Scientist: What are the target and the starting design?

Colleague: The target is a bacterial protein containing a ribosomal RNA adenine methylase transferase N-terminal domain: MNRYETWFCGTRLWRWMTRRQVLPWVLKGSELGEHVLELGAGPGAATEELAHLAARVTSLEYDHAFAAKLGARVNGSNATAIQGDAATLPFADGTFSSAIAILMLHHLRSHELQDRAFAETWRVLRPGGVFLAFDIRDGWLHRVGHIRSTFVPVAPAGVFARLTNAGFSKVTVDIQRGGFRIRALRAREA

The starting design is a 64-residue minibinder: MRLIIYVLFAKKYGNLYQFKVRKVYNDEDKPRSPSDFIIFADNFESAIKQLKTFGFVKVEKEKK

Here is the predicted structure of the unmutated complex.
Amino acid sequence: MNRYETWFCGTRLWRWMTRRQVLPWVLKGSELGEHVLELGAGPGAATEELAHLAARVTSLEYDHAFAAKLGARVNGSNATAIQGDAATLPFADGTFSSAIAILMLHHLRSHELQDRAFAETWRVLRPGGVFLAFDIRDGWLHRVGHIRSTFVPVAPAGVFARLTNAGFSKVTVDIQRGGFRIRALRAREA
Amino acid sequence: MRLIIYVLFAKKYGNLYQFKVRKVYNDEDKPRSPSDFIIFADNFESAIKQLKTFGFVKVEKEKK
Repeated sequence: MNRYETWFCGTRLWRWMTRRQVLPWVLKGSELGEHVLELGAGPGAATEELAHLAARVTSLEYDHAFAAKLGARVNGSNATAIQGDAATLPFADGTFSSAIAILMLHHLRSHELQDRAFAETWRVLRPGGVFLAFDIRDGWLHRVGHIRSTFVPVAPAGVFARLTNAGFSKVTVDIQRGGFRIRALRAREA
Repeated sequence: MRLIIYVLFAKKYGNLYQFKVRKVYNDEDKPRSPSDFIIFADNFESAIKQLKTFGFVKVEKEKK
């Protein structure tokens, strides 16, 4: 196995872990409802799994090339790809039953942009909707898939306050094996 | 209060079209900058169908 294949396997391993291990853990114990927003779809590995679980999936991706390839791949299915910015979501208030962000938050260049994405996610969720996320702890990234040098890690210790400030309730953060998952609700209205 | 979506133009991309869309708030009490995004669809009718799933009640084609 040459050096390029080793590096490429690390990239493939990262995507495989996202799809096969991370996604099931993030979804455990949660109902997605009928219309799921996927934030940061990348090449769309999680998109296909989500499409089996919900009546409709809308997958937002900032990178035009990834979004276009995903759009072509899911055309005619219950999934829709869109190129856009998670900090300024192009959806009406209360559009989605759930929102999920797998390994995308640390790609937002600043904590301010991350907080804008939290607030926008809250806005587009229906009352009673759930926000689910997974991200890596800093040290865990070096062990599992240190492939990219540019990202802004999300510290799990601060997540509770940041999501509460964005309007979410019943915020939980579960830490396991160098990663963490987030679960937060947009409260039902009286 | 209404959220208005304008389809600015369409550009062919392989077997699909990419539609550049502008979101504009039609609400004098909530002035916000327009935002642009791109969707991918076979034709204009399919693009409108996708946009309606995003919670918008009216979609207009920008003239010219």

All structures and binding changes here are computed from predicted interfaces, and none is measured.

Scientist: How does the binder sit?

Colleague: Its third strand runs along a target strand, with I38 hydrogen bonding backbone to backbone with target Q83. On one side, binder Y13, L16 and F40 lie against the target helix bearing A68 and A72. On the other, binder F37, F54 and F56 cover a hydrophobic patch formed by target I82, P90 and F91.

Scientist: What does L3Y+I38L do?

Colleague: Computed binding is essentially unchanged, so the start remains the working design. In the binder's first strand, Y3 rests on target A92 as leucine does. L38 keeps the backbone bond and adds packing against target Q83, without evident benefit.

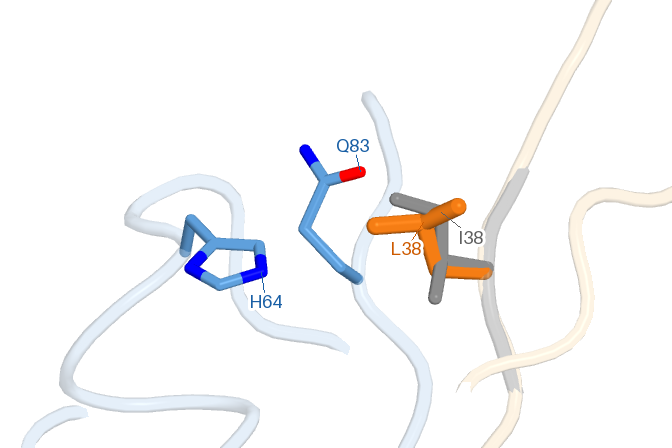
I38L near target H64 and Q83, with the old side chain gray, the new one orange and target residues blue. In every panel, a dashed line is a polar contact in that particular model; the text follows the consensus of the predictions, so the two can differ.

Scientist: And L16V+Y25F+F40Y?

Colleague: Computed binding goes up, and this becomes the working design. Binder Y40 keeps the packing on target A67, A68 and A81 and also reaches G71, where the lack of a side chain may leave room. In the second strand, V16 still touches target A72 and N75, while position 25 loses a faint contact with target R123. Binder Q18 loses its hydrogen bond to target H64. No single mutation can take the credit.

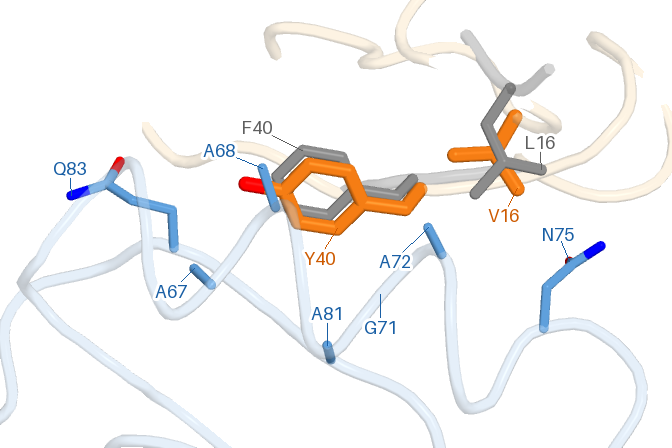
F40Y and L16V with target A67, A68, G71, A72, N75, A81 and Q83.

Scientist: What about A41W+T53D?

Colleague: It is far inferior by the score, and no reliable pose emerges. In the working design, A41 on the third strand grazes target N75, and T53 in the binder's helix leans on target R56. Aspartate might seem to suit that arginine, but tryptophan could crowd the strand pairing; the cause is unresolved.

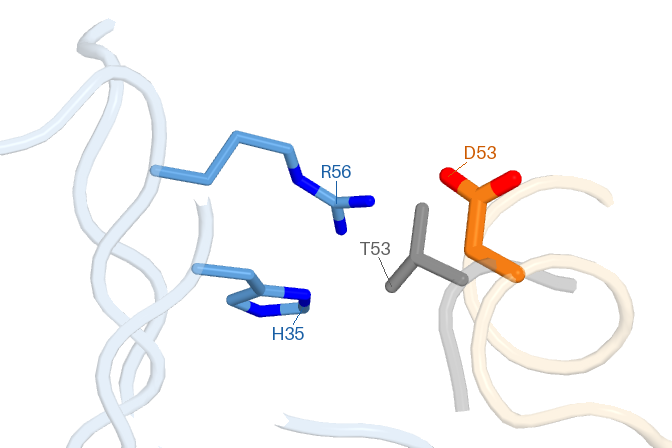
T53D with target H35 and R56.

Scientist: How does F37Y+F54M fare?

Colleague: Computed binding goes down. Y37 keeps the contacts with target I82 and P90. M54, in the binder's helix, still touches target I82 and F91 but loses T58, so a flexible chain may fill this site less well than a ring.

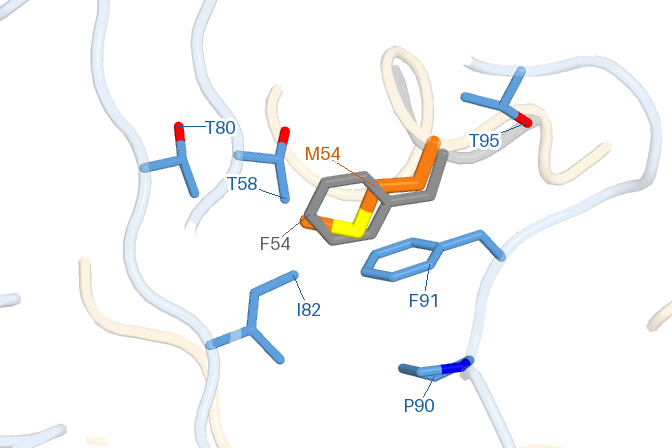
F54M with target T58, T80, I82, P90, F91 and T95.

Scientist: What does L3Y+I38L do on the current working design?

Colleague: The score is about level, so neither mutation is kept. Position 3 goes from brushing target F91 and A92 to no stable contact, and L38 meets target Q83 just as isoleucine does.

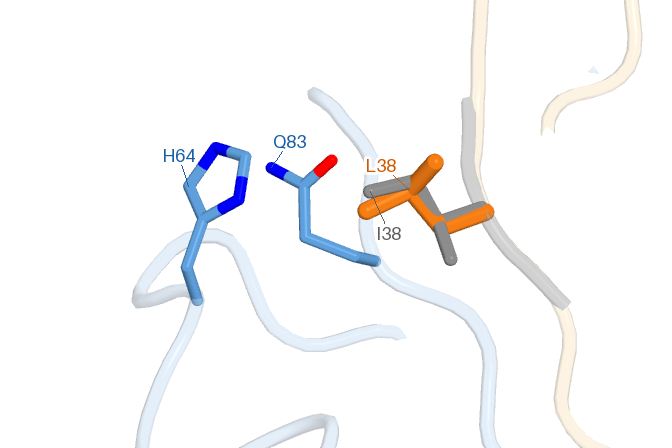
I38L with target H64 and Q83.

Scientist: And D29K+I38L?

Colleague: Computed binding holds steady, and the working design stands. Binder loop position 29 has no lasting target contact with either charge. L38 again preserves the bond to target Q83, as expected for an interaction made by the backbone.

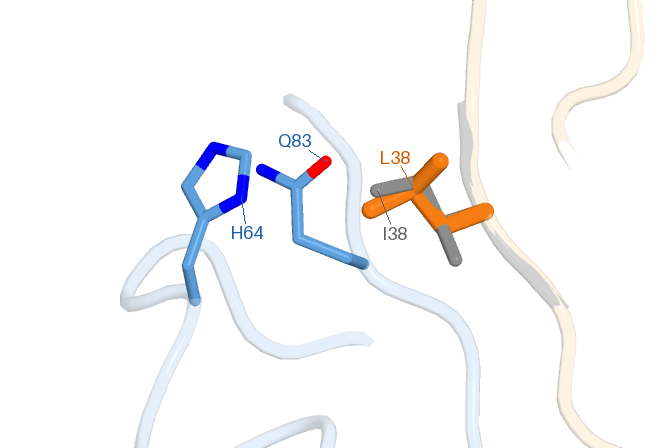
I38L beside target H64 and Q83.

Scientist: What happens with G14E+Q50E?

Colleague: This design is superior by the score, and both mutations carry forward. In the binder's helix, Q50 merely packs on target T80, whereas E50 also hydrogen bonds to it and forms a salt bridge with target R56. In the loop, E14 touches target A72, which glycine does not, and binder N15 gains hydrogen bonds with target A72 and N75. Either region could explain the gain.

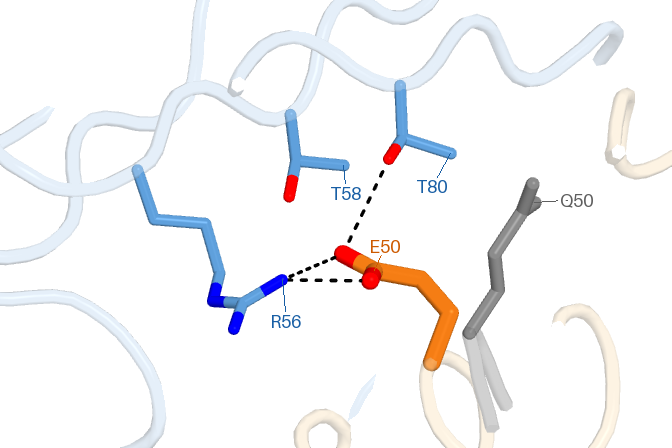
Q50E with target R56, T58 and T80.

Scientist: How about F54R+F56Y?

Colleague: Computed binding drops sharply, with no dependable pose. Binder F54 normally lies against target T58, I82 and F91, and F56, on the fourth strand, against P90. Burying a charge in that patch is probably costly, though tyrosine may contribute.

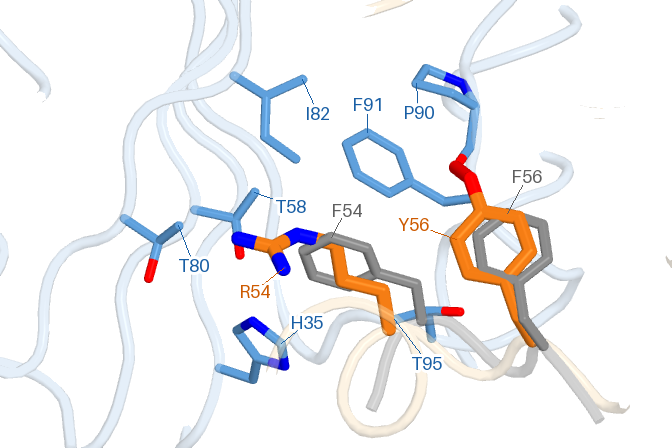
F54R and F56Y with target H35, T58, T80, I82, P90, F91 and T95.

Scientist: And N15Y+A41R?

Colleague: The design is much inferior by the score. R41 gains a hydrogen bond to target T80, but Y15 gives up asparagine's bonds to target A72 and N75, only skimming the latter. Binder Y13 also loses target A72, and binder D42 its bond to N75. The loop's fit against the helix seems disrupted.

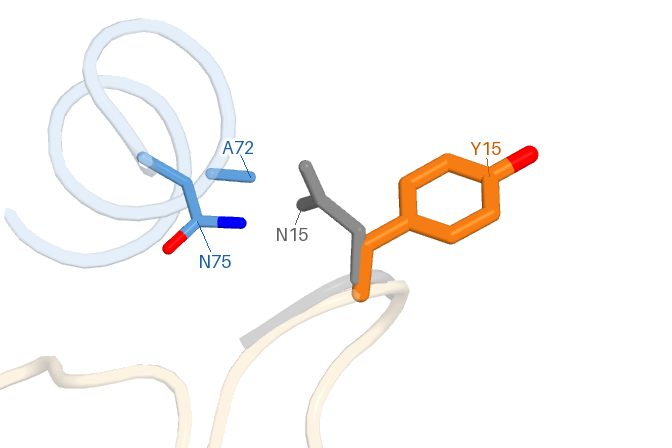
N15Y with target A72 and N75.

Scientist: What does Y13N+K23H+F56R give?

Colleague: Computed binding falls. N13, in the first strand, loses the ring's packing on target A68 and A72, and binder E14 and N15 let go of A72. In the second strand, H23 trades a hydrogen bond to the target L89 backbone for contact with P90, which R56 of the binder no longer touches. Losing the aromatic contacts is a plausible cause.

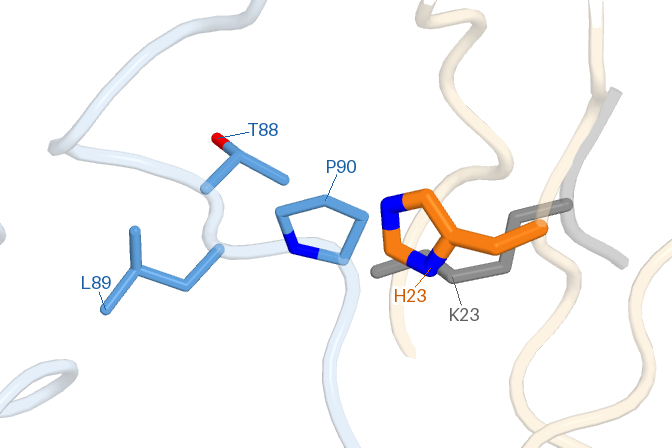
K23H with target T88, L89 and P90.

Scientist: What about I39H+F54Y?

Colleague: It is inferior by the score. Y54 retains its packing and adds a hydrogen bond to target T58. On the third strand, however, I39 sits against target T80 and I82, which the more polar histidine hardly reaches. That loss may outweigh the new bond.

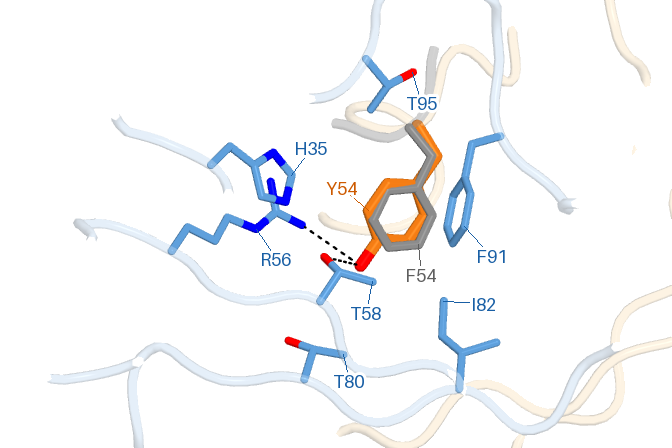
F54Y with target H35, R56, T58, T80, I82, F91 and T95.

Scientist: And F37Y+E50N?

Colleague: Computed binding declines. Y37 still rests on target P90, but the shorter, neutral N50 loses the salt bridge to target R56 and the hydrogen bond to T80. Binder Y40 also loses its backbone bond to target A81. This suggests glutamate matters, although F37Y appears in both this decline and an earlier one.

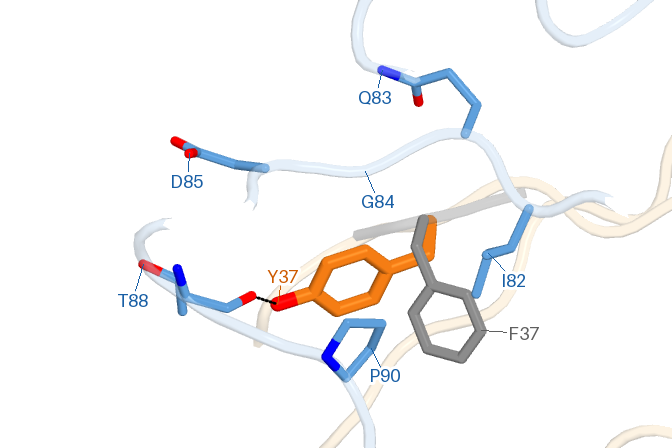
F37Y with target I82, Q83, G84, D85, T88 and P90.

Scientist: How does I38P+G55I turn out?

Colleague: Computed binding goes down steeply, and the pose becomes uncertain. Proline lacks a backbone NH and distorts strands, so it probably breaks the pairing with target Q83. Binder G55, in a loop just touching target A92, may also have no room for isoleucine.

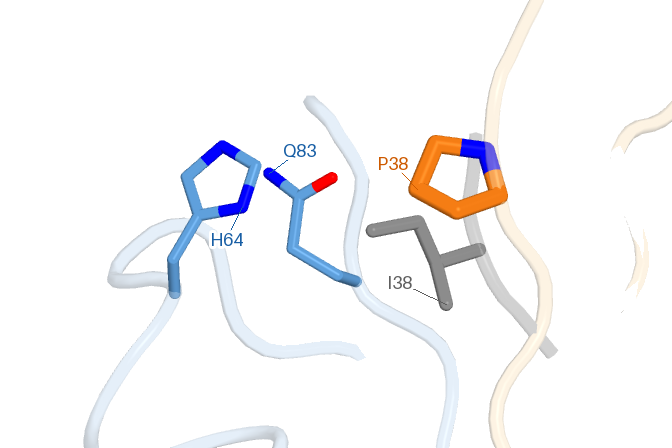
I38P, laid onto the earlier design's pose, with target H64 and Q83.

Scientist: What about K23A+F54Y?

Colleague: Computed binding rises, making this the working design. Y54 hydrogen bonds to target T58 and extends its packing to H35 and F96. A23 gives up the bond to target L89 but removes a positive charge near target R123. Binder R32 gains a salt bridge to target E120, though it too lies near R123. The earlier decline with F54Y may therefore reflect I39H, but tyrosine never appears as a lone mutation.

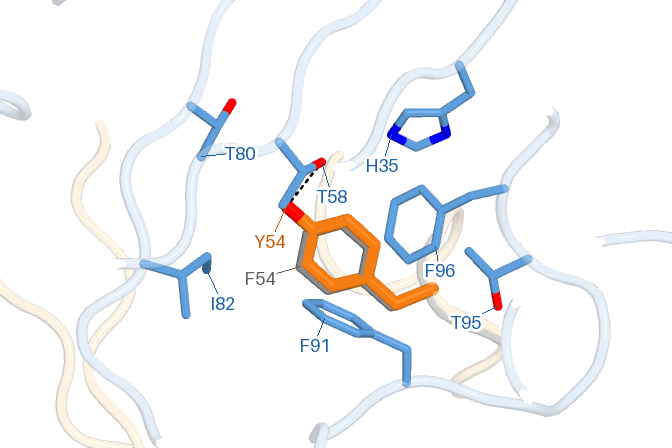
F54Y with target H35, T58, T80, I82, F91, T95 and F96.

Scientist: And M1E+D42T?

Colleague: There is no real change by the score, so neither is adopted. At the binder's N-terminus, E1 loses methionine's contact with target D93. In the loop after the third strand, T42 hydrogen bonds to target N75 as aspartate does, suggesting the charge is dispensable.

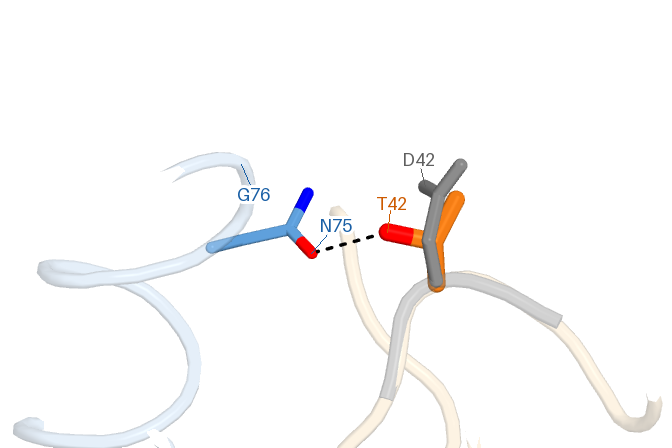
D42T with target N75 and G76.

Scientist: What does S35R+A41K do?

Colleague: It is superior by the score and becomes the working design. Both mutations lengthen third-strand side chains that scarcely reach the target. R35 lies across target T88 and P90, hydrogen bonds to the L89 backbone and takes over the E120 salt bridge from binder R32, despite nearby R123. K41 packs against and hydrogen bonds to target T80. Arginine at 41 makes such a bond in a much inferior design, so that bond alone guarantees nothing.

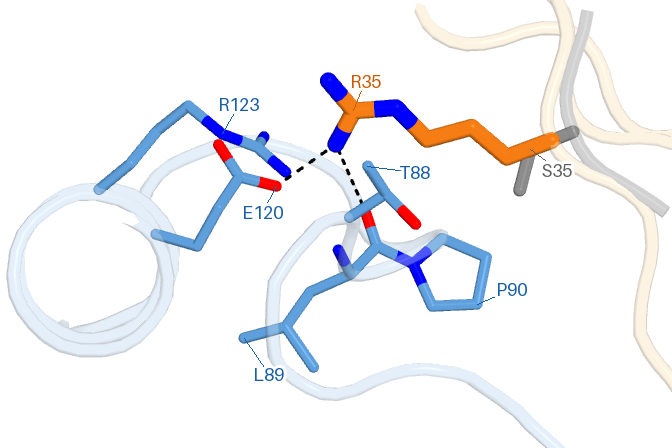
S35R with target T88, L89, P90, E120 and R123.

Scientist: How about Y13V+Y54L?

Colleague: Computed binding goes down. L54 keeps only target F91, losing the broad packing and the hydrogen bonds. V13 loses target A68 and A72, and binder E14 and N15 slip off A72, as they do with Y13N. Smaller aliphatic side chains seem unable to replace these rings.

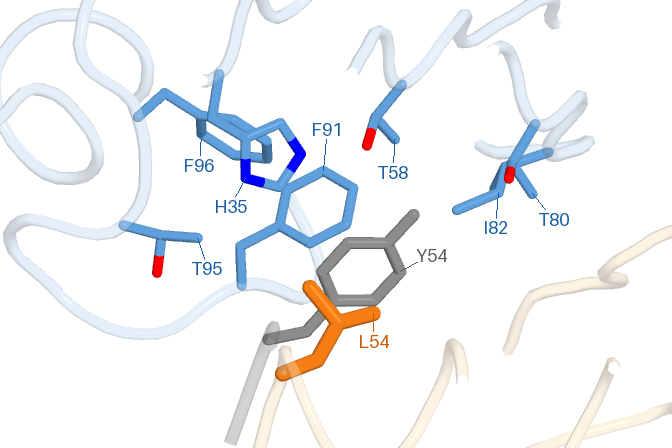
Y54L with target H35, T58, T80, I82, F91, T95 and F96.

Scientist: Which design is best overall?

Colleague: The one carrying G14E+L16V+K23A+Y25F+S35R+F40Y+A41K+Q50E+F54Y. It is far superior to the start by the score, with a confidently predicted interface. Its sequence is: MRLIIYVLFAKKYENVYQFKVRAVFNDEDKPRSPRDFIIYKDNFESAIKELKTYGFVKVEKEKK

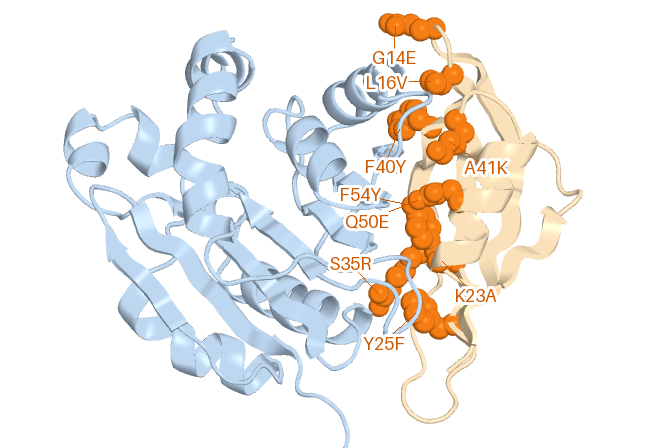
The final complex, with the target pale blue, the binder pale orange and side chains that differ from the start as orange spheres.

Scientist: So what does this target want from a binder?

Colleague: The predictions favor a third strand paired with target A81 and Q83, with isoleucine or leucine at binder position 38 and hydrophobic I39 and F37 over target I82 and P90. They favor an aromatic ring at binder 54, against target T58, I82 and F91, and tyrosines at 13 and 40 against the alanine-rich helix, with N15 bonding beside them. Around that core, they favor binder E50 opposite target R56, R35 reaching target E120, and K41 at target T80.

Because the mutations come in groups, individual effects remain inferences. With that caveat, the predictions argue against proline in the paired strand, a charged or nonaromatic residue at 54, histidine at 39, shrinking Y13, enlarging N15 and neutralizing E50.